# Mutating a minibinder against the Thauera tail terminator

The binder covered a stretch of β-sheet on the Thauera tail terminator, together with a neighbouring helix and flanking loops.

Target sequence: MAAEPIDFMALEPLLLDRLRAALPAHVHVLAARDLAGLTEGTQLTPAVHVLYRDYRPGRAPASGWEELDQLWLTVIAVRNVSTLSTNEAVRADAGPLMGAVIGALGGWRPDLRGYKPLSLDGAPAAGYRAGFGYFPLGWRAPMRVRAACTGEP

Starting binder, 68 residues: DELEEEIEEASEELDKYDEESHPSQLAWFLLRLARKDLGDDSEEARRRIRSAIRAARAFLRILRRRAQ

Folding the sequences together gives this model.
């Protein structure tokens, strides 16, 4: 009965809260469940979608701790990326919001036991569809759990 | 191979909706990411593909409910 259960999704509400506090009020910060509650016709521009992607093993433990890297995506959705006709237009819609998300999450330590500061973990390619541009940012969230084999000394 | 079949099944369902909504576009985007990893046999790539498929299916459930 050594360790508390780890809630892999416990980070999600803190990500949402952090981004909502750091980004302008007109930016919609959404988890997948928030989209389930919307009916139709909601115009969510600009938006940041917070999505869990994966985990991978971390470095080997030094003294009875396992380290895992959770991988998250923040996907920035903007409408009318047609303003990309100039360098200023490129910075007007997606660029500043990407910077704000990086500033909010890069190096940020969640207030959860066992988590280390987040770091940017790549940016998959942008996608465009139906008048929207999608600009993902990947995040590595290292976390530690106590290794089961050390429970008795 | 199994993951490729799962991606195709999800993509076929997504095509039935053909909606201009965030759940449809996010599902499309996630399946596109999964496809980009198909050639990589590492366990990390397989986990990313499974995670993307799971997330896309959550959006497909939203689309399915709206279609009722």
């Amino acid at each position: 009965m050594a360790a508390e259960p780890i809630d892999f999704m416990a980070l999600e509400p803190l990500l949402l809260d952090r981004l909502r506090a750091a980004l302008p009020a007109h930016v919609h910060v959404l988890a997948a469940r928030d989209l389930a509650g919307l009916t139709e016709g909601t115009q969510l521009t600009p938006a940041v979608h917070v999505l869990y992607r994966d985990y991978r093993p971390g470095r080997a433990p030094a003294s009875g701790w396992e380290e895992l890297d959770q991988l998250w995506l923040t996907v920035i959705a903007v409408r009318n990326v047609s303003t990309l006709s100039t360098n200023e237009a490129v910075r007007a819609d997606a660029g500043p919001l990407m910077g704000a998300v990086i500033g909010a999450l890069g190096g940020w330590r969640p207030d959860l036991r066992g988590y280390k500061p987040l770091s940017l973990d790549g940016a998959p390619a942008a996608g465009y569809r139906a008048g929207f541009g999608y600009f993902p940012l990947g995040w590595r969230a290292p976390m530690r759990v106590r290794a089961a084999c050390t429970g008795e000394p | 191979d199994e993951l490729e079949e799962e991606i195709e099944e999800a993509s076929e369902e997504l095509d039935k909706y053909d909606e201009e909504s965030h759940p449809s576009q996010l599902a499309w985007f996630l399946l596109r990411l999964a496809r980009k990893d198909l050639g990589d046999d590492s366990e990390e790539a397989r986990r990313r593909i499974r995670s993307a498929i799971r997330a896309a299916r959550a959006f497909l459930r939203i689309l399915r409910r709206r279609a009722q």

Every structure and binding outcome here came from computation, with nothing measured experimentally.

## Histidine 22 to asparagine, glutamine 25 to aspartate

In the binder's second helix, His22 touched target Leu44 and Phe132, while Gln25 lay against target Arg129, Phe132 and Tyr134. The variant was a far better predicted binder and became the current lead.

Asn22 kept a hydrogen bond to the target's Leu44 backbone and added a main-chain bond with Thr42. Asp25 hydrogen-bonded to target Gln43 and Tyr134 and formed a salt bridge with Arg129. Charge pairing and a closer fit probably helped, though neither mutation was isolated.

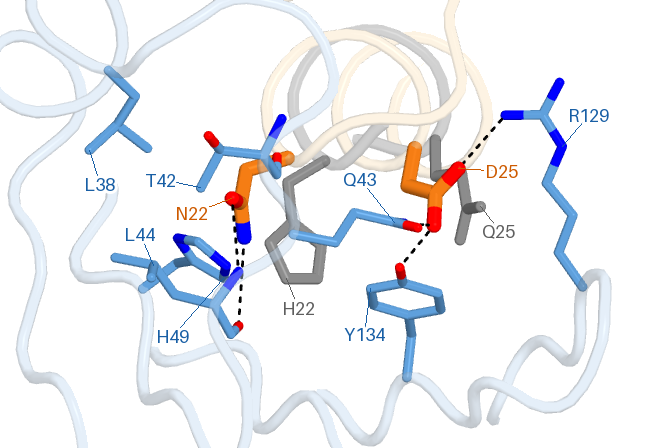
Histidine 22 to asparagine and glutamine 25 to aspartate, with old side chains gray, new ones orange, and target residues including Gln43 and Arg129 blue. These views use one predicted model apiece and draw its polar contacts as dashes; some don't hold up in repeat predictions, and the text doesn't count them.

## Proline 23 to alanine

Pro23, early in the second helix, rested on target Leu35. Alanine was predicted to be advantageous and was carried forward. It only grazed Leu35, so the contacts did not explain the gain.

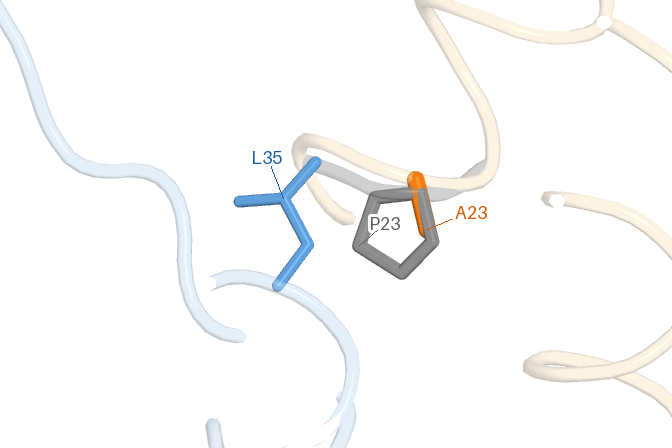
Proline 23 to alanine beside target Leu35.

## Phenylalanine 29 to tyrosine

Midway along that helix, Phe29 sat among target Val75, Gly127, Tyr134 and Pro136. Tyrosine made a poorer predicted binder. It hydrogen-bonded to the target's Ala125 backbone but lost Val75, suggesting that accommodating the hydroxyl cost useful hydrophobic packing.

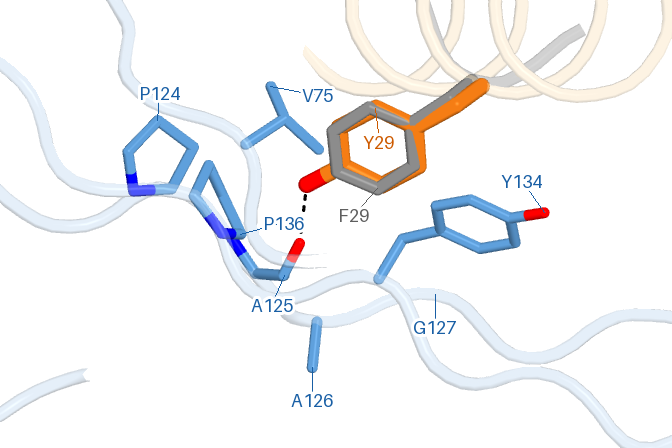
Phenylalanine 29 to tyrosine among target Val75, Ala125 and Pro136.

## Asparagine 22 to methionine

The binder's Asn22 bonded to the backbone of target Thr42 and Leu44. Methionine was expected to reduce affinity sharply. It touched target Gln43, Leu44 and His49, but both bonds disappeared, probably because a long nonpolar side chain fitted this loop poorly.

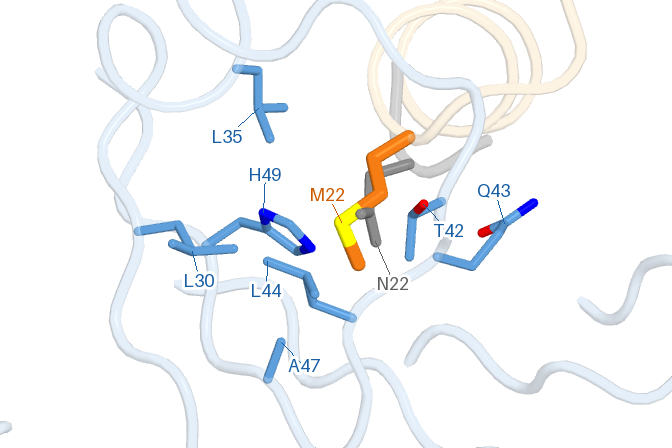
Asparagine 22 to methionine near target Thr42, Leu44 and His49.

## Glutamate 19 to proline, aspartate 25 to glutamine

Glu19, in a binder loop, lay near the like-charged target Glu40, while Asp25 paired with target Arg129. Together the mutations were predicted to be severely damaging. Pro19 only brushed Arg129, and Gln25 kept its bond to target Tyr134 but lost Gln43 and the salt bridge. Either the missing charge or a stiffened loop could have been responsible.

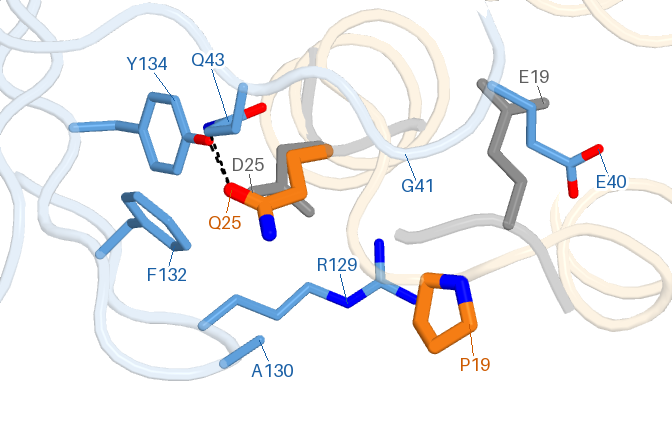
Glutamate 19 to proline and aspartate 25 to glutamine near target Glu40, Gln43 and Arg129.

## Arginine 66 to glutamate

Near the end of the third helix, Arg66 hydrogen-bonded to the backbone of target Leu35 and Leu38 and touched Glu40. Charge reversal gave a far poorer predicted binder. Glu66 bonded only to the target's Gly37 backbone. Glutamate cannot donate hydrogen bonds to carbonyls and may also have been repelled by Glu40.

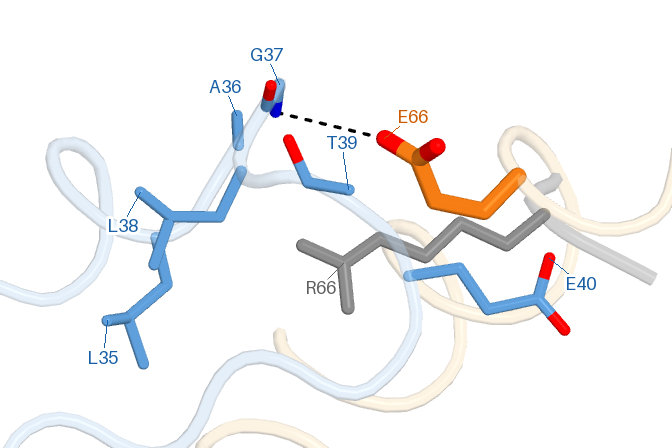
Arginine 66 to glutamate beside target Leu35, Gly37, Leu38 and Glu40.

## Leucine 14 to serine, arginine 32 to phenylalanine, arginine 66 to glycine

Leu14, in the first helix, had no lasting target contact. Arg32 bonded to the backbone of target Ala126, and Arg66 to that of Leu35 and Leu38. This combination was expected to reduce affinity greatly.

Ser14 stayed off the interface, Phe32 lay along target residues 125 to 127 without the hydrogen bond, and Gly66 lost contact. Losing the arginines' bonds was a plausible cause, though the effects could not be separated.

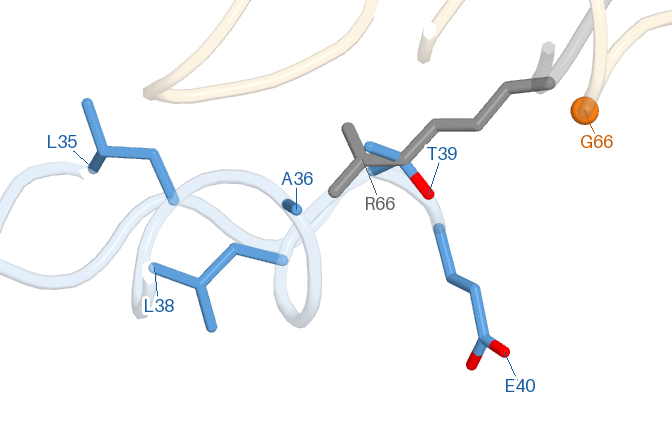
Arginine 66 to glycine near target Leu35, Leu38 and Glu40.

## Alanine 55 to isoleucine

Ala55, in the third helix, made no consistent contact with the target. Isoleucine was expected to enhance affinity and joined the current lead. It lightly touched target Leu51, Tyr52 and Arg53, while binder Arg54 replaced binder Ser51 in bonding to the Arg53 backbone. The extra bulk may have seated the helix better against the strand.

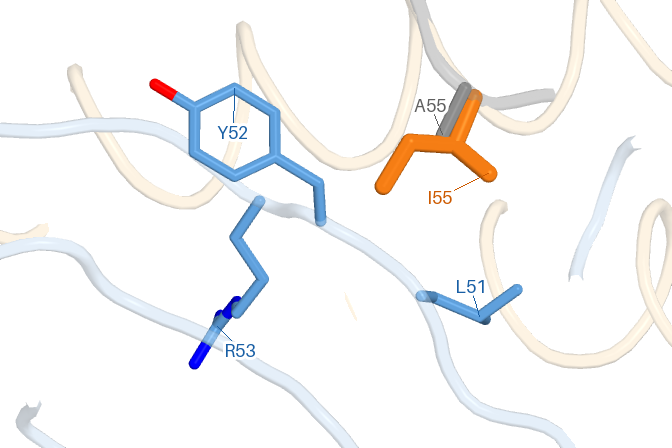
Alanine 55 to isoleucine beside target Leu51, Tyr52 and Arg53.

## Glutamate 20 to glycine, asparagine 22 to serine, leucine 30 to methionine

Binder Glu20 skimmed the target loop around Thr42, Asn22 bonded to that loop's backbone, and Leu30 touched target Leu51. The result was a better predicted binder, and all three mutations were kept.

Gly20 remained peripheral, Ser22 preserved both backbone bonds, and Met30 reached target Leu73. Binder Asp18 also gained a salt bridge with target Arg129. A more flexible loop or the new packing may have contributed.

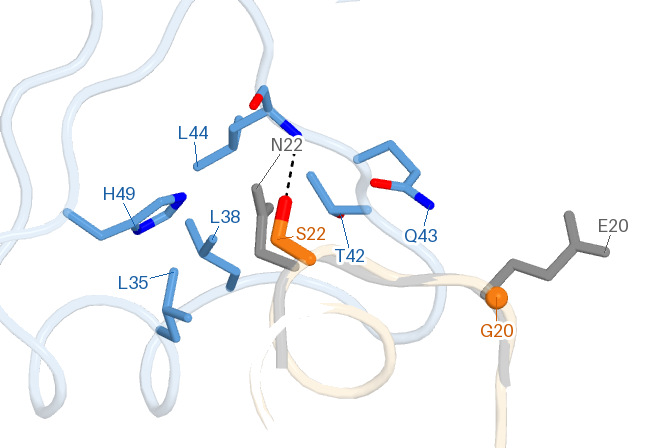
Glutamate 20 to glycine and asparagine 22 to serine near target Thr42, Gln43 and Leu44.

## Glycine 20 to lysine, serine 21 to proline, aspartate 25 to glutamine

Binder Gly20 and Ser21 lay by target Gly41, while Asp25 engaged target Gln43, Arg129 and Tyr134. The set was predicted to be highly damaging. Lys20 made a backbone hydrogen bond to Gln43, Pro21 hardly reached it, and Gln25 retained only Tyr134. Binder Glu19 paired with Arg129 in place of Asp18 and Asp25, apparently without compensating, though proline may also have strained the loop.

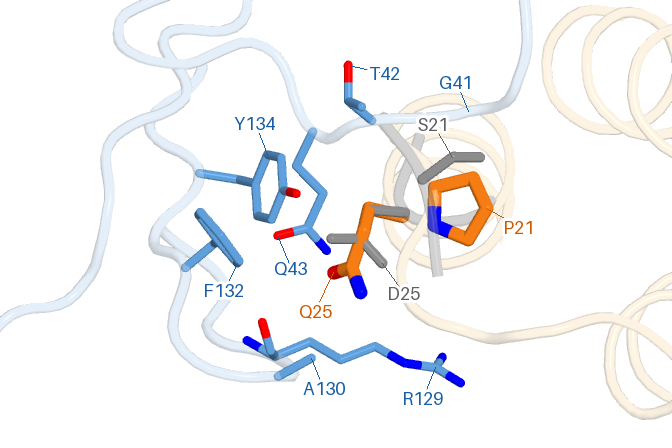
Serine 21 to proline and aspartate 25 to glutamine near target Gly41, Gln43 and Arg129.

## Arginine 32 to lysine

Arg32, in the second helix, bonded to the target's Ala126 backbone and touched Gly127. Lysine was predicted to be tolerated but was not adopted. It kept only the Gly127 contact, suggesting that the hydrogen bond was dispensable.

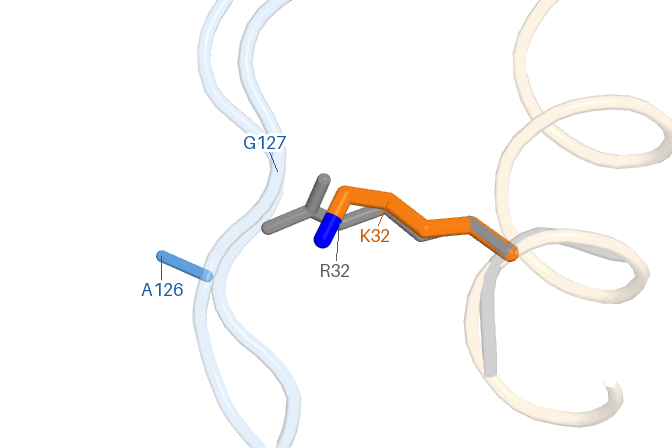
Arginine 32 to lysine beside target Ala126 and Gly127.

## Aspartate 25 to isoleucine

Binder Asp25 linked target Gln43, Arg129 and Tyr134. With isoleucine there, the variant was a far poorer predicted binder. Ile25 pressed against target Arg129, Phe132 and Tyr134 without polar bonds. This single mutation was the clearest sign that packing could not replace the carboxylate's network.

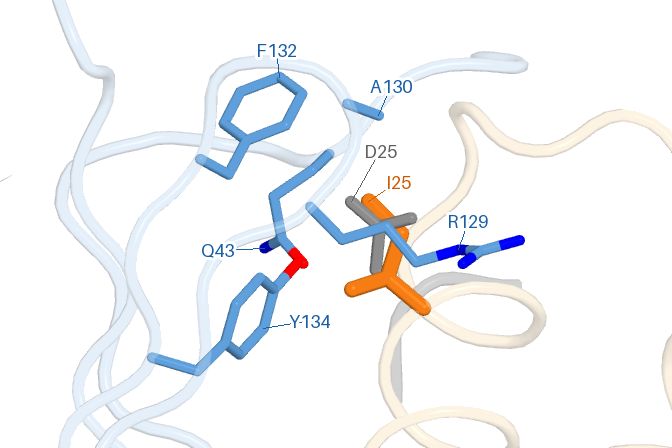
Aspartate 25 to isoleucine among target Arg129, Phe132 and Tyr134.

## Aspartate 25 to glutamine, aspartate 37 to glutamate, arginine 66 to glutamine

Binder Asp25 held the same network, Asp37 sat outside the interface, and Arg66 bonded to target Leu35 and Leu38. These changes were expected to reduce affinity. Gln25 kept only target Tyr134, Glu37 stayed clear, and Gln66 preserved both backbone bonds but lost target Glu40. Losing the Asp25 interactions was a likely contributor.

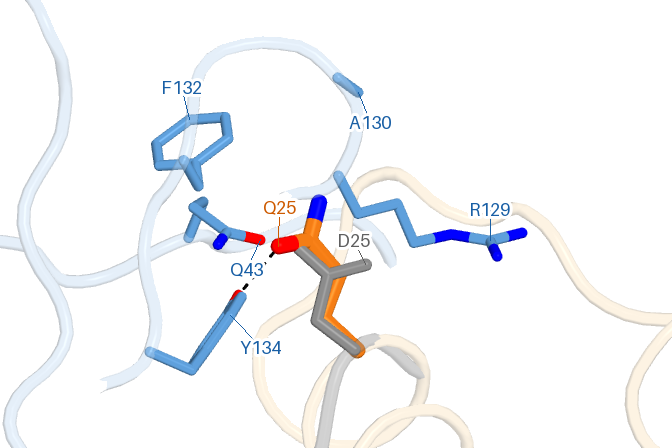
Aspartate 25 to glutamine near target Gln43, Arg129 and Tyr134.

## Phenylalanine 59 to tyrosine

In the third helix, Phe59 covered target Ala32, Leu35 and Leu51. Predicted binding was essentially unchanged, and the current lead stayed. Tyr59 covered the same residues, so the site apparently had room for a hydroxyl.

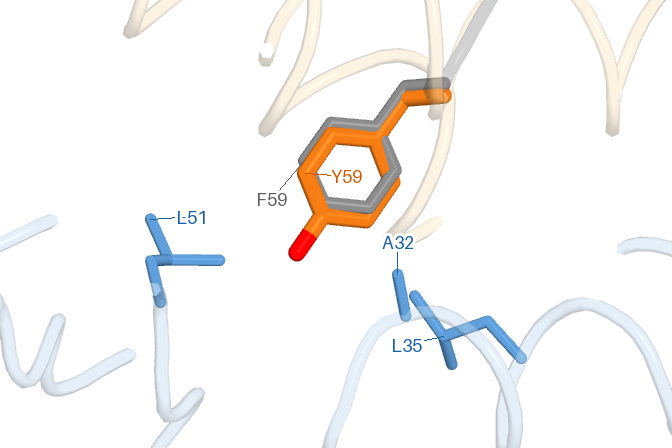
Phenylalanine 59 to tyrosine near target Ala32, Leu35 and Leu51.

## Phenylalanine 59 to valine

Binder Phe59, on that same hydrophobic patch, next became valine. The mutation was predicted to be tolerated, though it was not retained. Val59 touched only target Leu35, while binder Ala23 and Leu26 picked up target Leu35 and Leu51 respectively, perhaps compensating.

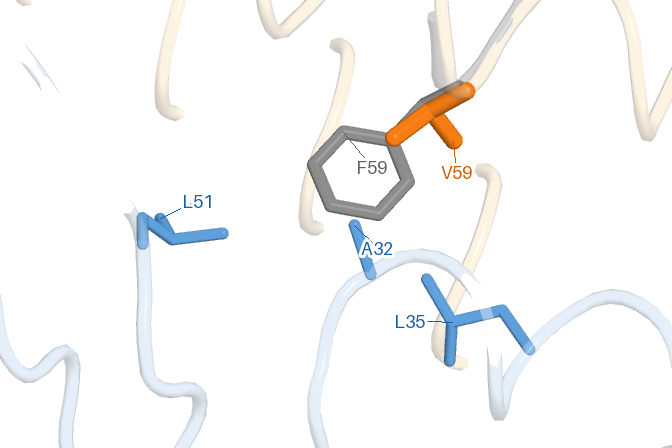
Phenylalanine 59 to valine near target Ala32, Leu35 and Leu51.

## Arginine 32 to glutamine, arginine 48 to valine, arginine 54 to glutamate

Binder Arg32 bonded to target Ala126, Arg48 grazed target Arg53, and Arg54 bonded to the backbone of target Tyr52 and Arg53. Replacing all three was predicted to be strongly damaging. Val48 still grazed Arg53, but Gln32 and Glu54 disengaged. The lost contacts or the more negative overall charge could have been to blame.

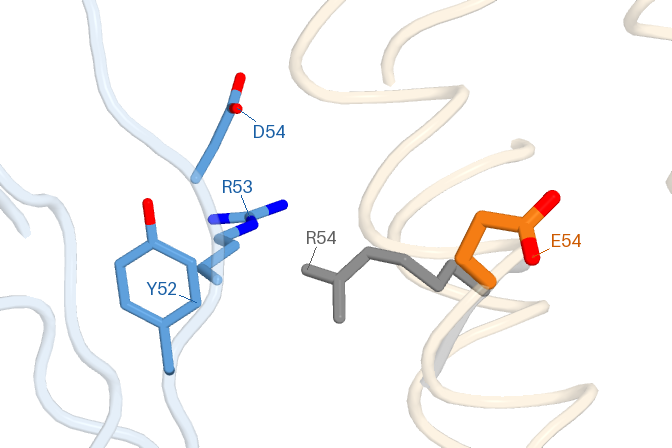
Arginine 54 to glutamate beside target Tyr52, Arg53 and Asp54.

## Leucine 26 to phenylalanine, phenylalanine 29 to tyrosine, arginine 66 to glutamate

Binder Leu26 rested on target His49 and Val75, Phe29 shared Val75, and Arg66 held the backbone of target Leu35 and Leu38. A far poorer predicted binder resulted. It could not be placed reliably on the target, so no contacts explained the outcome, although the mutations at 29 and 66 had each been unfavorable alone.

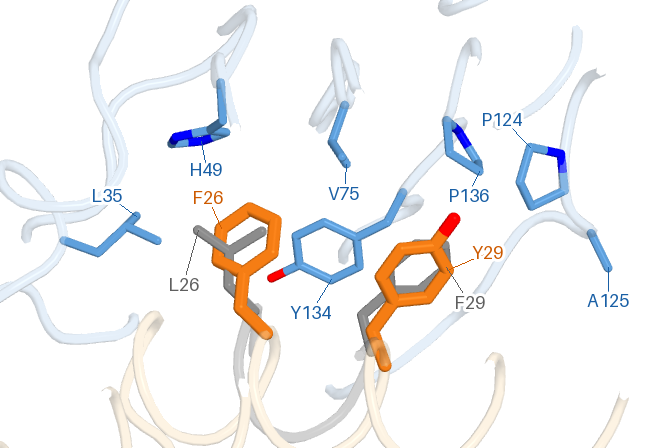
Leucine 26 to phenylalanine and phenylalanine 29 to tyrosine with target His49, Val75 and Tyr134.

## The final design and what this target wants

The best design carried Gly20, Ser22, Ala23, Asp25, Met30 and Ile55. It was a far better predicted binder than the start, with a confidently modelled interface.

Final sequence: DELEEEIEEASEELDKYDEGSSASDLAWFMLRLARKDLGDDSEEARRRIRSAIRIARAFLRILRRRAQ

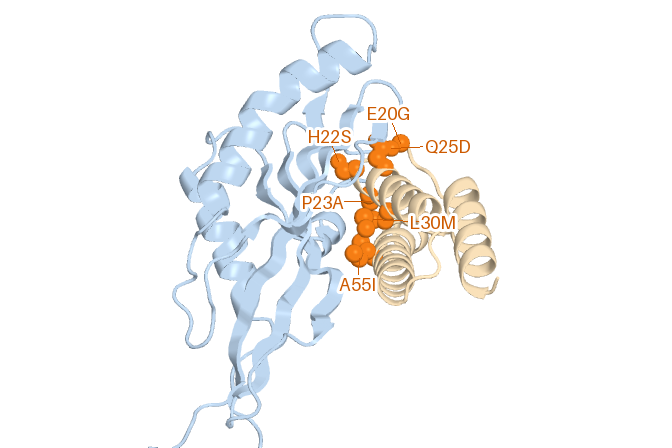
The final complex, with the target pale blue, the binder pale orange and side chains that differ from the start as orange spheres.

On the binder's second helix, the predictions favored a small polar residue at 22 against the target's loop backbone, aspartate at 25 facing target Gln43, Arg129 and Tyr134, and phenylalanine at 29 on target Val75. Alanine was preferred to proline at 23. On the third helix, they favored isoleucine over alanine at 55 and a hydrogen-bond donor such as arginine at 66, and possibly at 54. Position 59 accepted tyrosine or valine, and 32 accepted lysine.

The predictions argued against methionine at 22, tyrosine at 29 and glutamate at 66, and every variant that gave up the negative charge at 25 was a poorer predicted binder.